# Designing a minibinder against bacterial peptidyl-tRNA hydrolase

Target, bacterial peptidyl-tRNA hydrolase: MKQVIVIRRDLKMRRGKEIAQGAHASMAALLQGATFEADGSVRVAVDPEARAWLQGAFTKIAVKVNSEEELLAVRDRAVAAGIPHALIQDAGRTEFHGVPTYTALAVGPASTERIDPVTGDLSLY

Starting minibinder: GSSEELEKLYKSFGMEKLEEYIDNEDWESLKKEAKKKAKKYGPIAALYAINMFTLASLITGEDIEFDFDKSIEKIILS

Modelled complex:
Amino acid sequence: MKQVIVIRRDLKMRRGKEIAQGAHASMAALLQGATFEADGSVRVAVDPEARAWLQGAFTKIAVKVNSEEELLAVRDRAVAAGIPHALIQDAGRTEFHGVPTYTALAVGPASTERIDPVTGDLSLY
Amino acid sequence: GSSEELEKLYKSFGMEKLEEYIDNEDWESLKKEAKKKAKKYGPIAALYAINMFTLASLITGEDIEFDFDKSIEKIILS
Repeated sequence: MKQVIVIRRDLKMRRGKEIAQGAHASMAALLQGATFEADGSVRVAVDPEARAWLQGAFTKIAVKVNSEEELLAVRDRAVAAGIPHALIQDAGRTEFHGVPTYTALAVGPASTERIDPVTGDLSLY
Repeated sequence: GSSEELEKLYKSFGMEKLEEYIDNEDWESLKKEAKKKAKKYGPIAALYAINMFTLASLITGEDIEFDFDKSIEKIILS
């Protein structure tokens, strides 16, 4: 099992920002539909592949794209394949000159066989 | 929804401070602050820290270890 983090390298974000945006994407992909309980617990509905990933080493792969168009194309492939994913849009309030900007995408967690058609052609970060 | 709760956690986690530690390669301050946030905000903050450190190690090539053995105790999988 693995999760692939797709970073917009063309945006020239500071390293810490890229990592924060990627971590946000990773969490969002996992916690879609999660319920935050009053007692502080979190209930997460997961399929068998996501469960295996959470119980393992949290294997990640970092890859890059160089445009919004490329990022959205990967998201569309994840949708078509039925793979968990999350697309992160920074509001642009402190960066990007006030323009909301798609910065990162997480694909998975899922099996390598299911993820490779979605992200396998992308360059490593 | 869960998106709003995650965004609130993201902001309460103080990511700007952690971003600066990463930019300055101050891994010890990063670890201390991440542990502090995980204790204060519970298992989701701990999981967030694990994801952040894993990705930081990948991107920087540094071997950044983060041991949080109780990180997901209150996360219920269904």

All structures and outcomes here come from computed predictions of the interface, and no affinity was measured.

## The binder's fourth helix

The first mutant was K37F+Y48L. Binder Lys37 had no stable target contact, while Tyr48 lay against target Ala23, His24 and Met27. Predicted binding was essentially unchanged, and the starting design remained the template. Phe37 also stayed off the target, and Leu48 kept Ala23 and Met27, suggesting that the aromatic ring was dispensable.

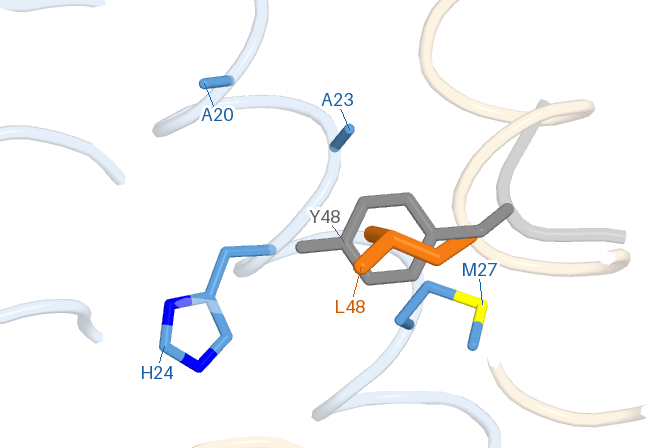
Y48L near target Ala20, Ala23, His24 and Met27, with the old side chain gray, the new one orange and target residues blue. Throughout, dashed lines are the polar contacts of just the one model drawn; the text counts only contacts that most of the models share.

Y48S+N51D changed the same tyrosine along with binder Asn51, which hydrogen-bonded to target Ser26 and Lys60. This mutant underperformed in silico. Asp51 kept the Ser26 bond and formed a salt bridge with Lys60, but Ser48 reached only Met27. Lost packing or the cost of burying a charge may have outweighed the ion pair.

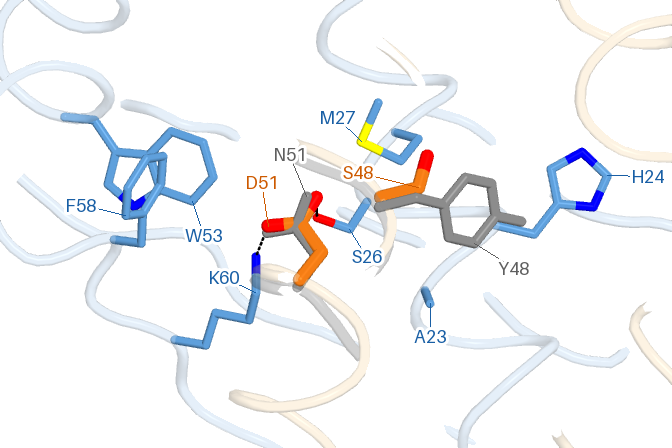
N51D and Y48S with target Ala23, His24, Ser26, Met27 and Lys60.

In Y10M+L47F, the outgoing binder Tyr10 had hydrogen-bonded to target Gln21 and touched His24, and Leu47 had rested on target Met27 and Phe58. Predicted affinity increased, and the mutant became the template. Met10 gave up the hydrogen bond but touched His24 and Met27, while Phe47 added target Leu30, Leu31 and Leu54. Fuller coverage of this hydrophobic patch plausibly helped, although neither substitution was tested alone.

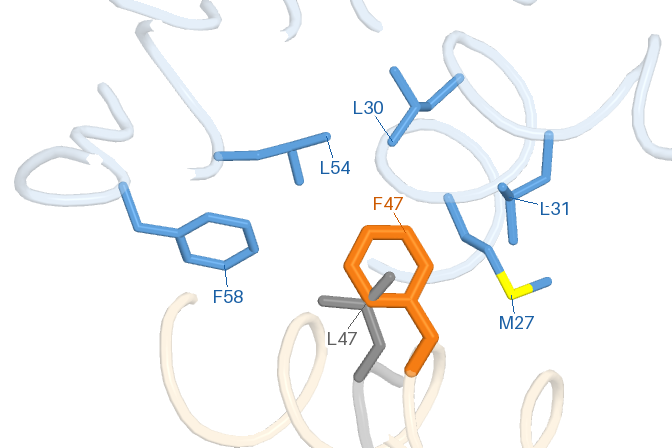
L47F among target Met27, Leu30, Leu31, Leu54 and Phe58.

E16D+L55V shortened binder Glu16, which grazed target Thr94, and Leu55, which sat against target Ile5, Ile19 and Gly22. Predicted binding was weaker. Asp16 made no lasting contact, and Val55 no longer reached Ile5, so the shorter side chain probably left a gap.

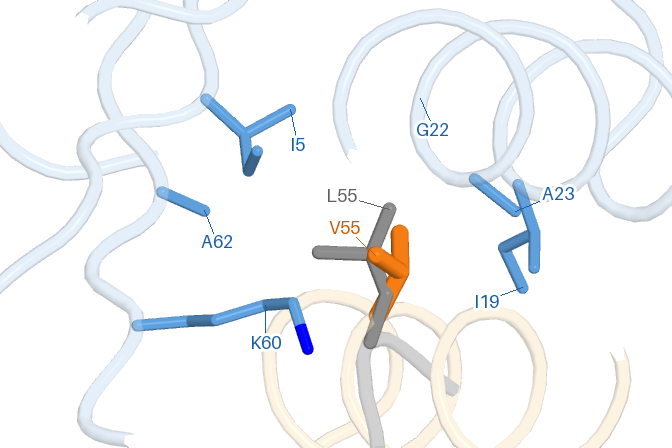
L55V beside target Ile5, Ile19 and Gly22.

Next, F47Y+L58I altered the binder's ring on the hydrophobic patch and its Leu58, which lay along target Lys60, Ile61 and Ala62. The pair was predicted to be damaging. Tyr47 retained only target Met27 and Leu31, and Ile58 only Lys60. A hydroxyl is costly to bury among apolar groups, and isoleucine branches closer to the backbone, so either could have disturbed the fit.

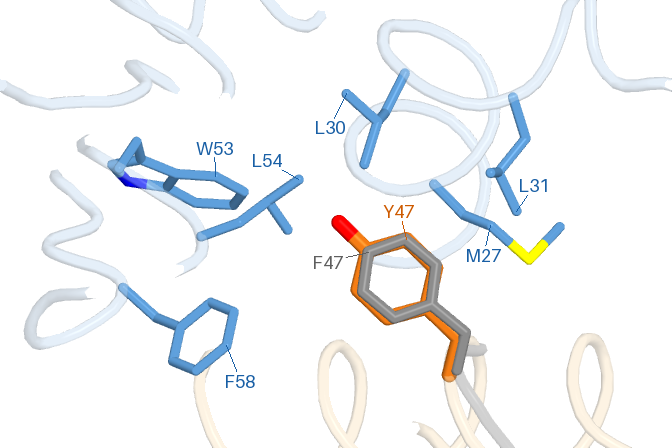
F47Y with target Met27, Leu30, Leu31, Leu54 and Phe58.

Y48L+I59M replaced binder Tyr48, then touching target Ala23, His24 and Met27 and hydrogen-bonding to the Ala20 backbone, and Ile59, which met target Arg15, Ile19 and Tyr125. The mutant outperformed the template in silico and took its place. Leu48 touched only Met27. Met59 kept Ile19 and Tyr125, reached target Ile7 and Glu18, and made a backbone hydrogen bond to Arg15. Because Y48L had appeared in a neutral mutant, the long, flexible methionine was the likelier contributor, though it was not isolated.

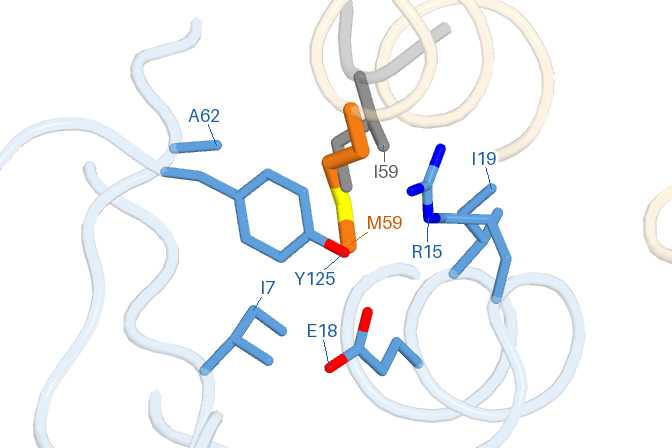
I59M near target Ile7, Arg15, Glu18, Ile19 and Tyr125.

## The rim of the interface

S2Q+I75L changed both ends of the binder. Ser2 hydrogen-bonded to the backbone of target Leu31 and touched Ala34, while Ile75 only brushed target Val42. Predicted affinity decreased. Gln2 bonded to the Ala34 backbone instead, and Leu75 had no persistent contact. These small shifts did not clearly explain the loss.

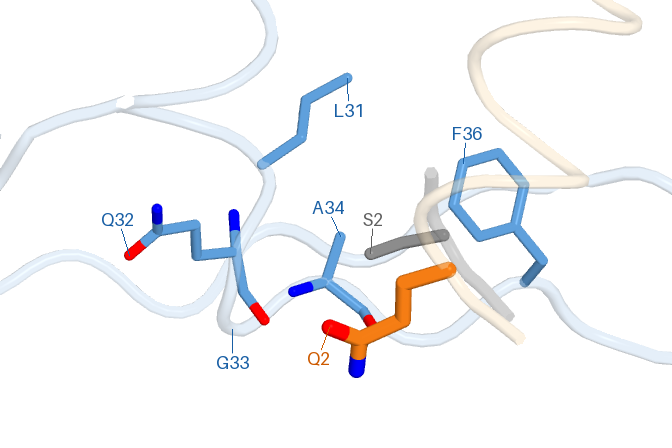
S2Q beside target Leu31, Gln32, Gly33, Ala34 and Phe36.

E19M+D69E involved binder Glu19, lying over target Gly16, Lys17 and Ala20, and Asp69, which had no regular target partner. The substitutions were predicted to be tolerated, with no gain, so the template stayed. Met19 covered the same residues and Glu69 remained free, suggesting that position 19 did not need its charge.

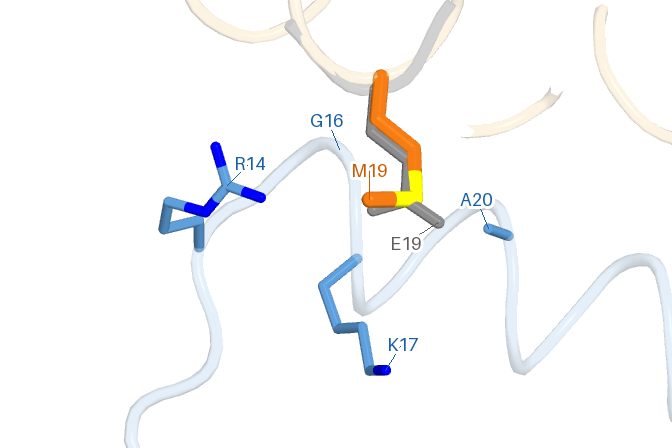
E19M over target Arg14, Gly16, Lys17 and Ala20.

## Around target Lys60

M10H+N51Y put rings in place of binder Met10, which touched target His24, and Asn51, the hydrogen-bond partner of target Ser26 and Lys60. Predicted binding was much weaker. His10 still touched His24. Tyr51 leaned on target Ala23, Ser26, Met27 and Lys60 but lost the hydrogen bonds. Wider contact apparently could not replace a compact amide's polar pairing, though His10 may have shared the blame.

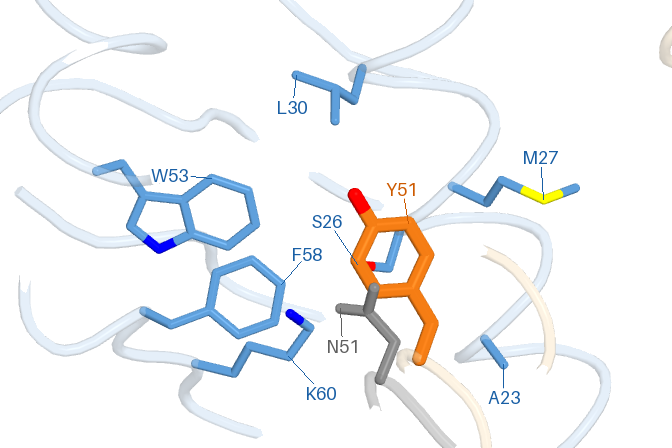
N51Y among target Ala23, Ser26, Met27 and Lys60.

L55T+I76T introduced threonine at binder Leu55, which in this template touched target Ile5, Gly22, Ala23 and Lys60, and at Ile76, which skimmed target Val42 and Val44. Predicted affinity fell sharply. Thr55 kept Ile5, Gly22 and Ala23 and hydrogen-bonded to Lys60, while Thr76 just grazed Val44. The new bond probably did not repay the loss of hydrophobic bulk at position 55.

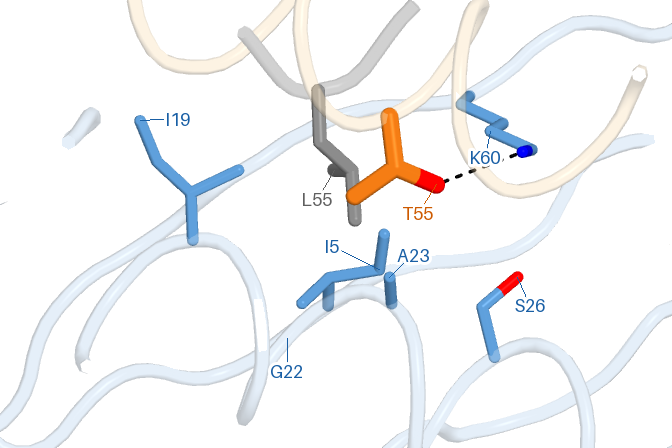
L55T with target Ile5, Gly22, Ala23 and Lys60.

L55N+A56E changed that leucine together with binder Ala56, which rested on target Ile19. The mutant underperformed by a wide margin in silico. Asn55 hydrogen-bonded to target Lys60 but lost the leucine's packing, and Glu56 held no contact. Polar groups seemed poorly suited to this largely apolar surface.

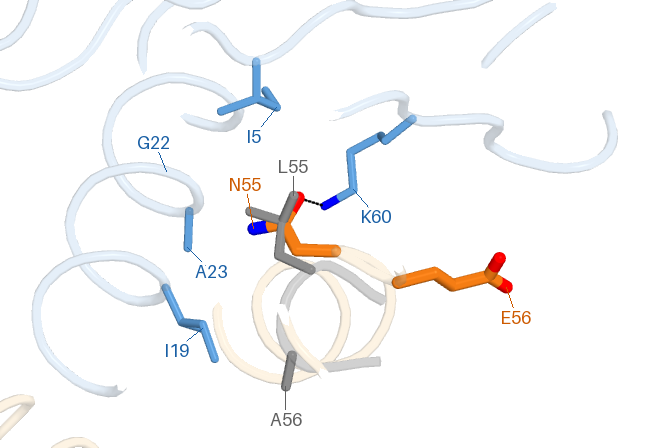
L55N and A56E near target Ile5, Ile19, Gly22, Ala23 and Lys60.

## The surfaces around target Phe58 and Ile19

In F47L+I72M, the outgoing binder Phe47 had touched target Met27, Leu30, Trp53, Leu54 and Phe58, and Ile72 had touched Leu54 and Phe58. Predicted binding was about the same, and the template was retained. Leu47 kept Met27, Leu30 and Phe58, Met72 kept Leu54, and the binder's tail gained contacts with target Ser41, Val44 and Val46. The ring was therefore not essential in this setting, which cautions against crediting it alone for the earlier gain.

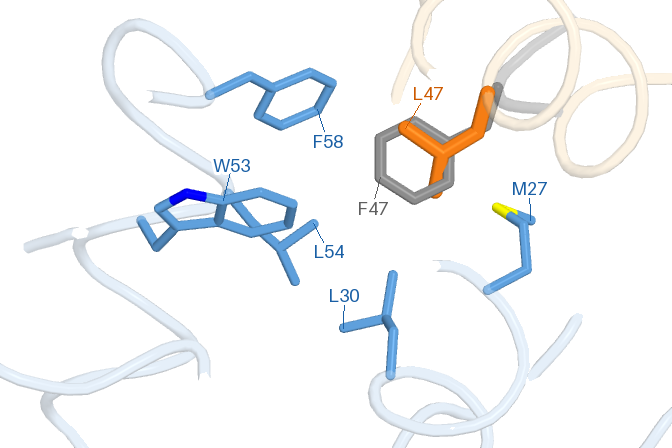
F47L among target Met27, Leu30, Trp53, Leu54 and Phe58.

T54I+A56D replaced binder Thr54, next to target Lys60, and Ala56, on target Ile19. The combination was predicted to be severely damaging. Ile54 still touched Lys60, and Asp56 stayed against Ile19 while forming a salt bridge with target Arg15. As with Glu56, placing a carboxylate beside a hydrophobic residue was a plausible cost, and the salt bridge did not rescue the mutant.

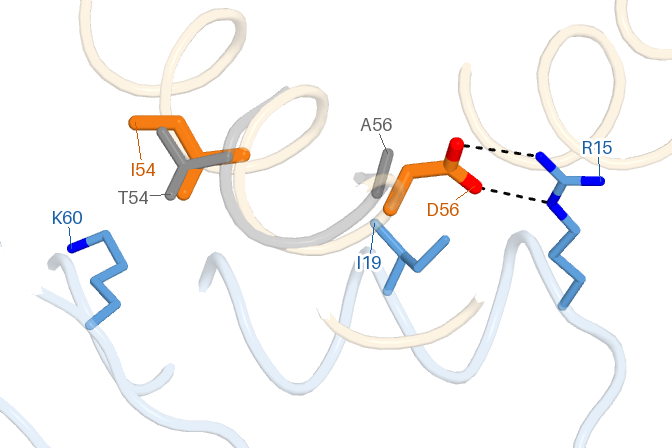
A56D and T54I with target Arg15, Ile19 and Lys60.

I22V+F47Y trimmed binder Ile22, which contacted target Arg15, Gly16 and Ile19, and again added a hydroxyl to Phe47 on the hydrophobic patch. Predicted affinity decreased. Val22 lost Ile19, and Tyr47 held only target Met27 and Leu30. Both Tyr47 mutants lost Leu54 and Phe58 from that position, consistent with the hydroxyl displacing the ring.

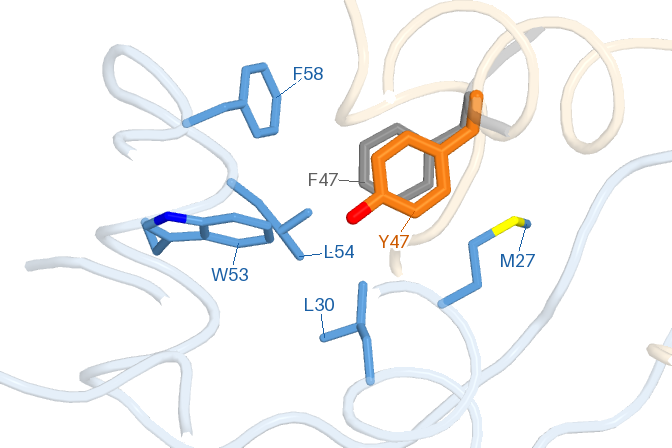
F47Y beside target Met27, Leu30, Trp53, Leu54 and Phe58.

F47M+L55H exchanged the binder's phenylalanine on that patch and its leucine over target Ile5, Gly22, Ala23 and Lys60. Binding was predicted to be far weaker. Met47 touched only target Met27 and Leu30, and His55 only Ile5 and Gly22. Packing thinned at both sites, and a flat, polar imidazole was probably a poor substitute for leucine.

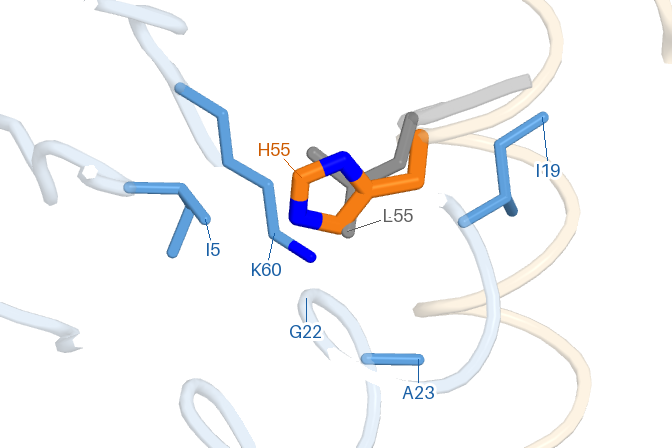
L55H with target Ile5, Ile19, Gly22, Ala23 and Lys60.

L55A+M59Q changed the same leucine and binder Met59, which reached target Ile7, Glu18, Ile19 and Tyr125 and made a backbone hydrogen bond to Arg15. This mutant strongly underperformed in silico. Ala55 touched only target Ala23. Gln59 kept much of methionine's packing and hydrogen-bonded to Glu18, but lost the Arg15 bond. A cavity at position 55 was a likely cause, possibly compounded by an amide among apolar neighbors.

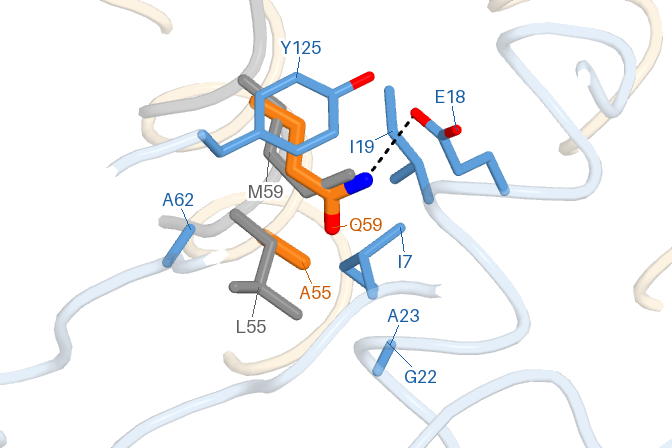
M59Q and L55A near target Ile7, Glu18, Ile19, Gly22, Ala23 and Tyr125.

## What the target asks of a binder

The best design carried Y10M+L47F and Y48L+I59M. It outperformed the starting design in silico, and its interface was predicted with confidence.

Final minibinder: GSSEELEKLMKSFGMEKLEEYIDNEDWESLKKEAKKKAKKYGPIAAFLAINMFTLASLMTGEDIEFDFDKSIEKIILS

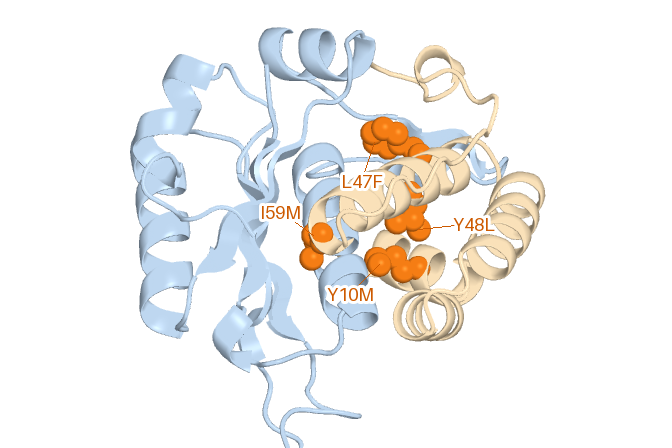
The final complex, with the target pale blue, the binder pale orange and side chains that differ from the start shown as orange spheres.

The predictions favored a mostly hydrophobic face on the binder's fourth helix, though every substitution was tested with a partner, so single-position preferences remain inferences. Leucine at position 55, over target Ile5, Gly22 and Ala23, had the most consistent support: every mutant with a smaller or more polar residue there fared worse. Position 47 suited phenylalanine or leucine against target Met27, Leu30 and Phe58, and position 59 suited a methionine reaching target Ile7 and Tyr125.

Binder position 51 favored a compact, neutral amide for target Ser26 and Lys60, and position 56 a small apolar residue against target Ile19. The best design also kept binder Ser2, Ile22 and Leu58, on thinner evidence. Position 48 accepted leucine or tyrosine, and position 19 did not appear to need a charge.

The predictions argued against tyrosine at binder position 47, serine at 48, aspartate or tyrosine at 51, and acids at 56. New hydrogen bonds or salt bridges did not make up for lost hydrophobic packing in these mutants.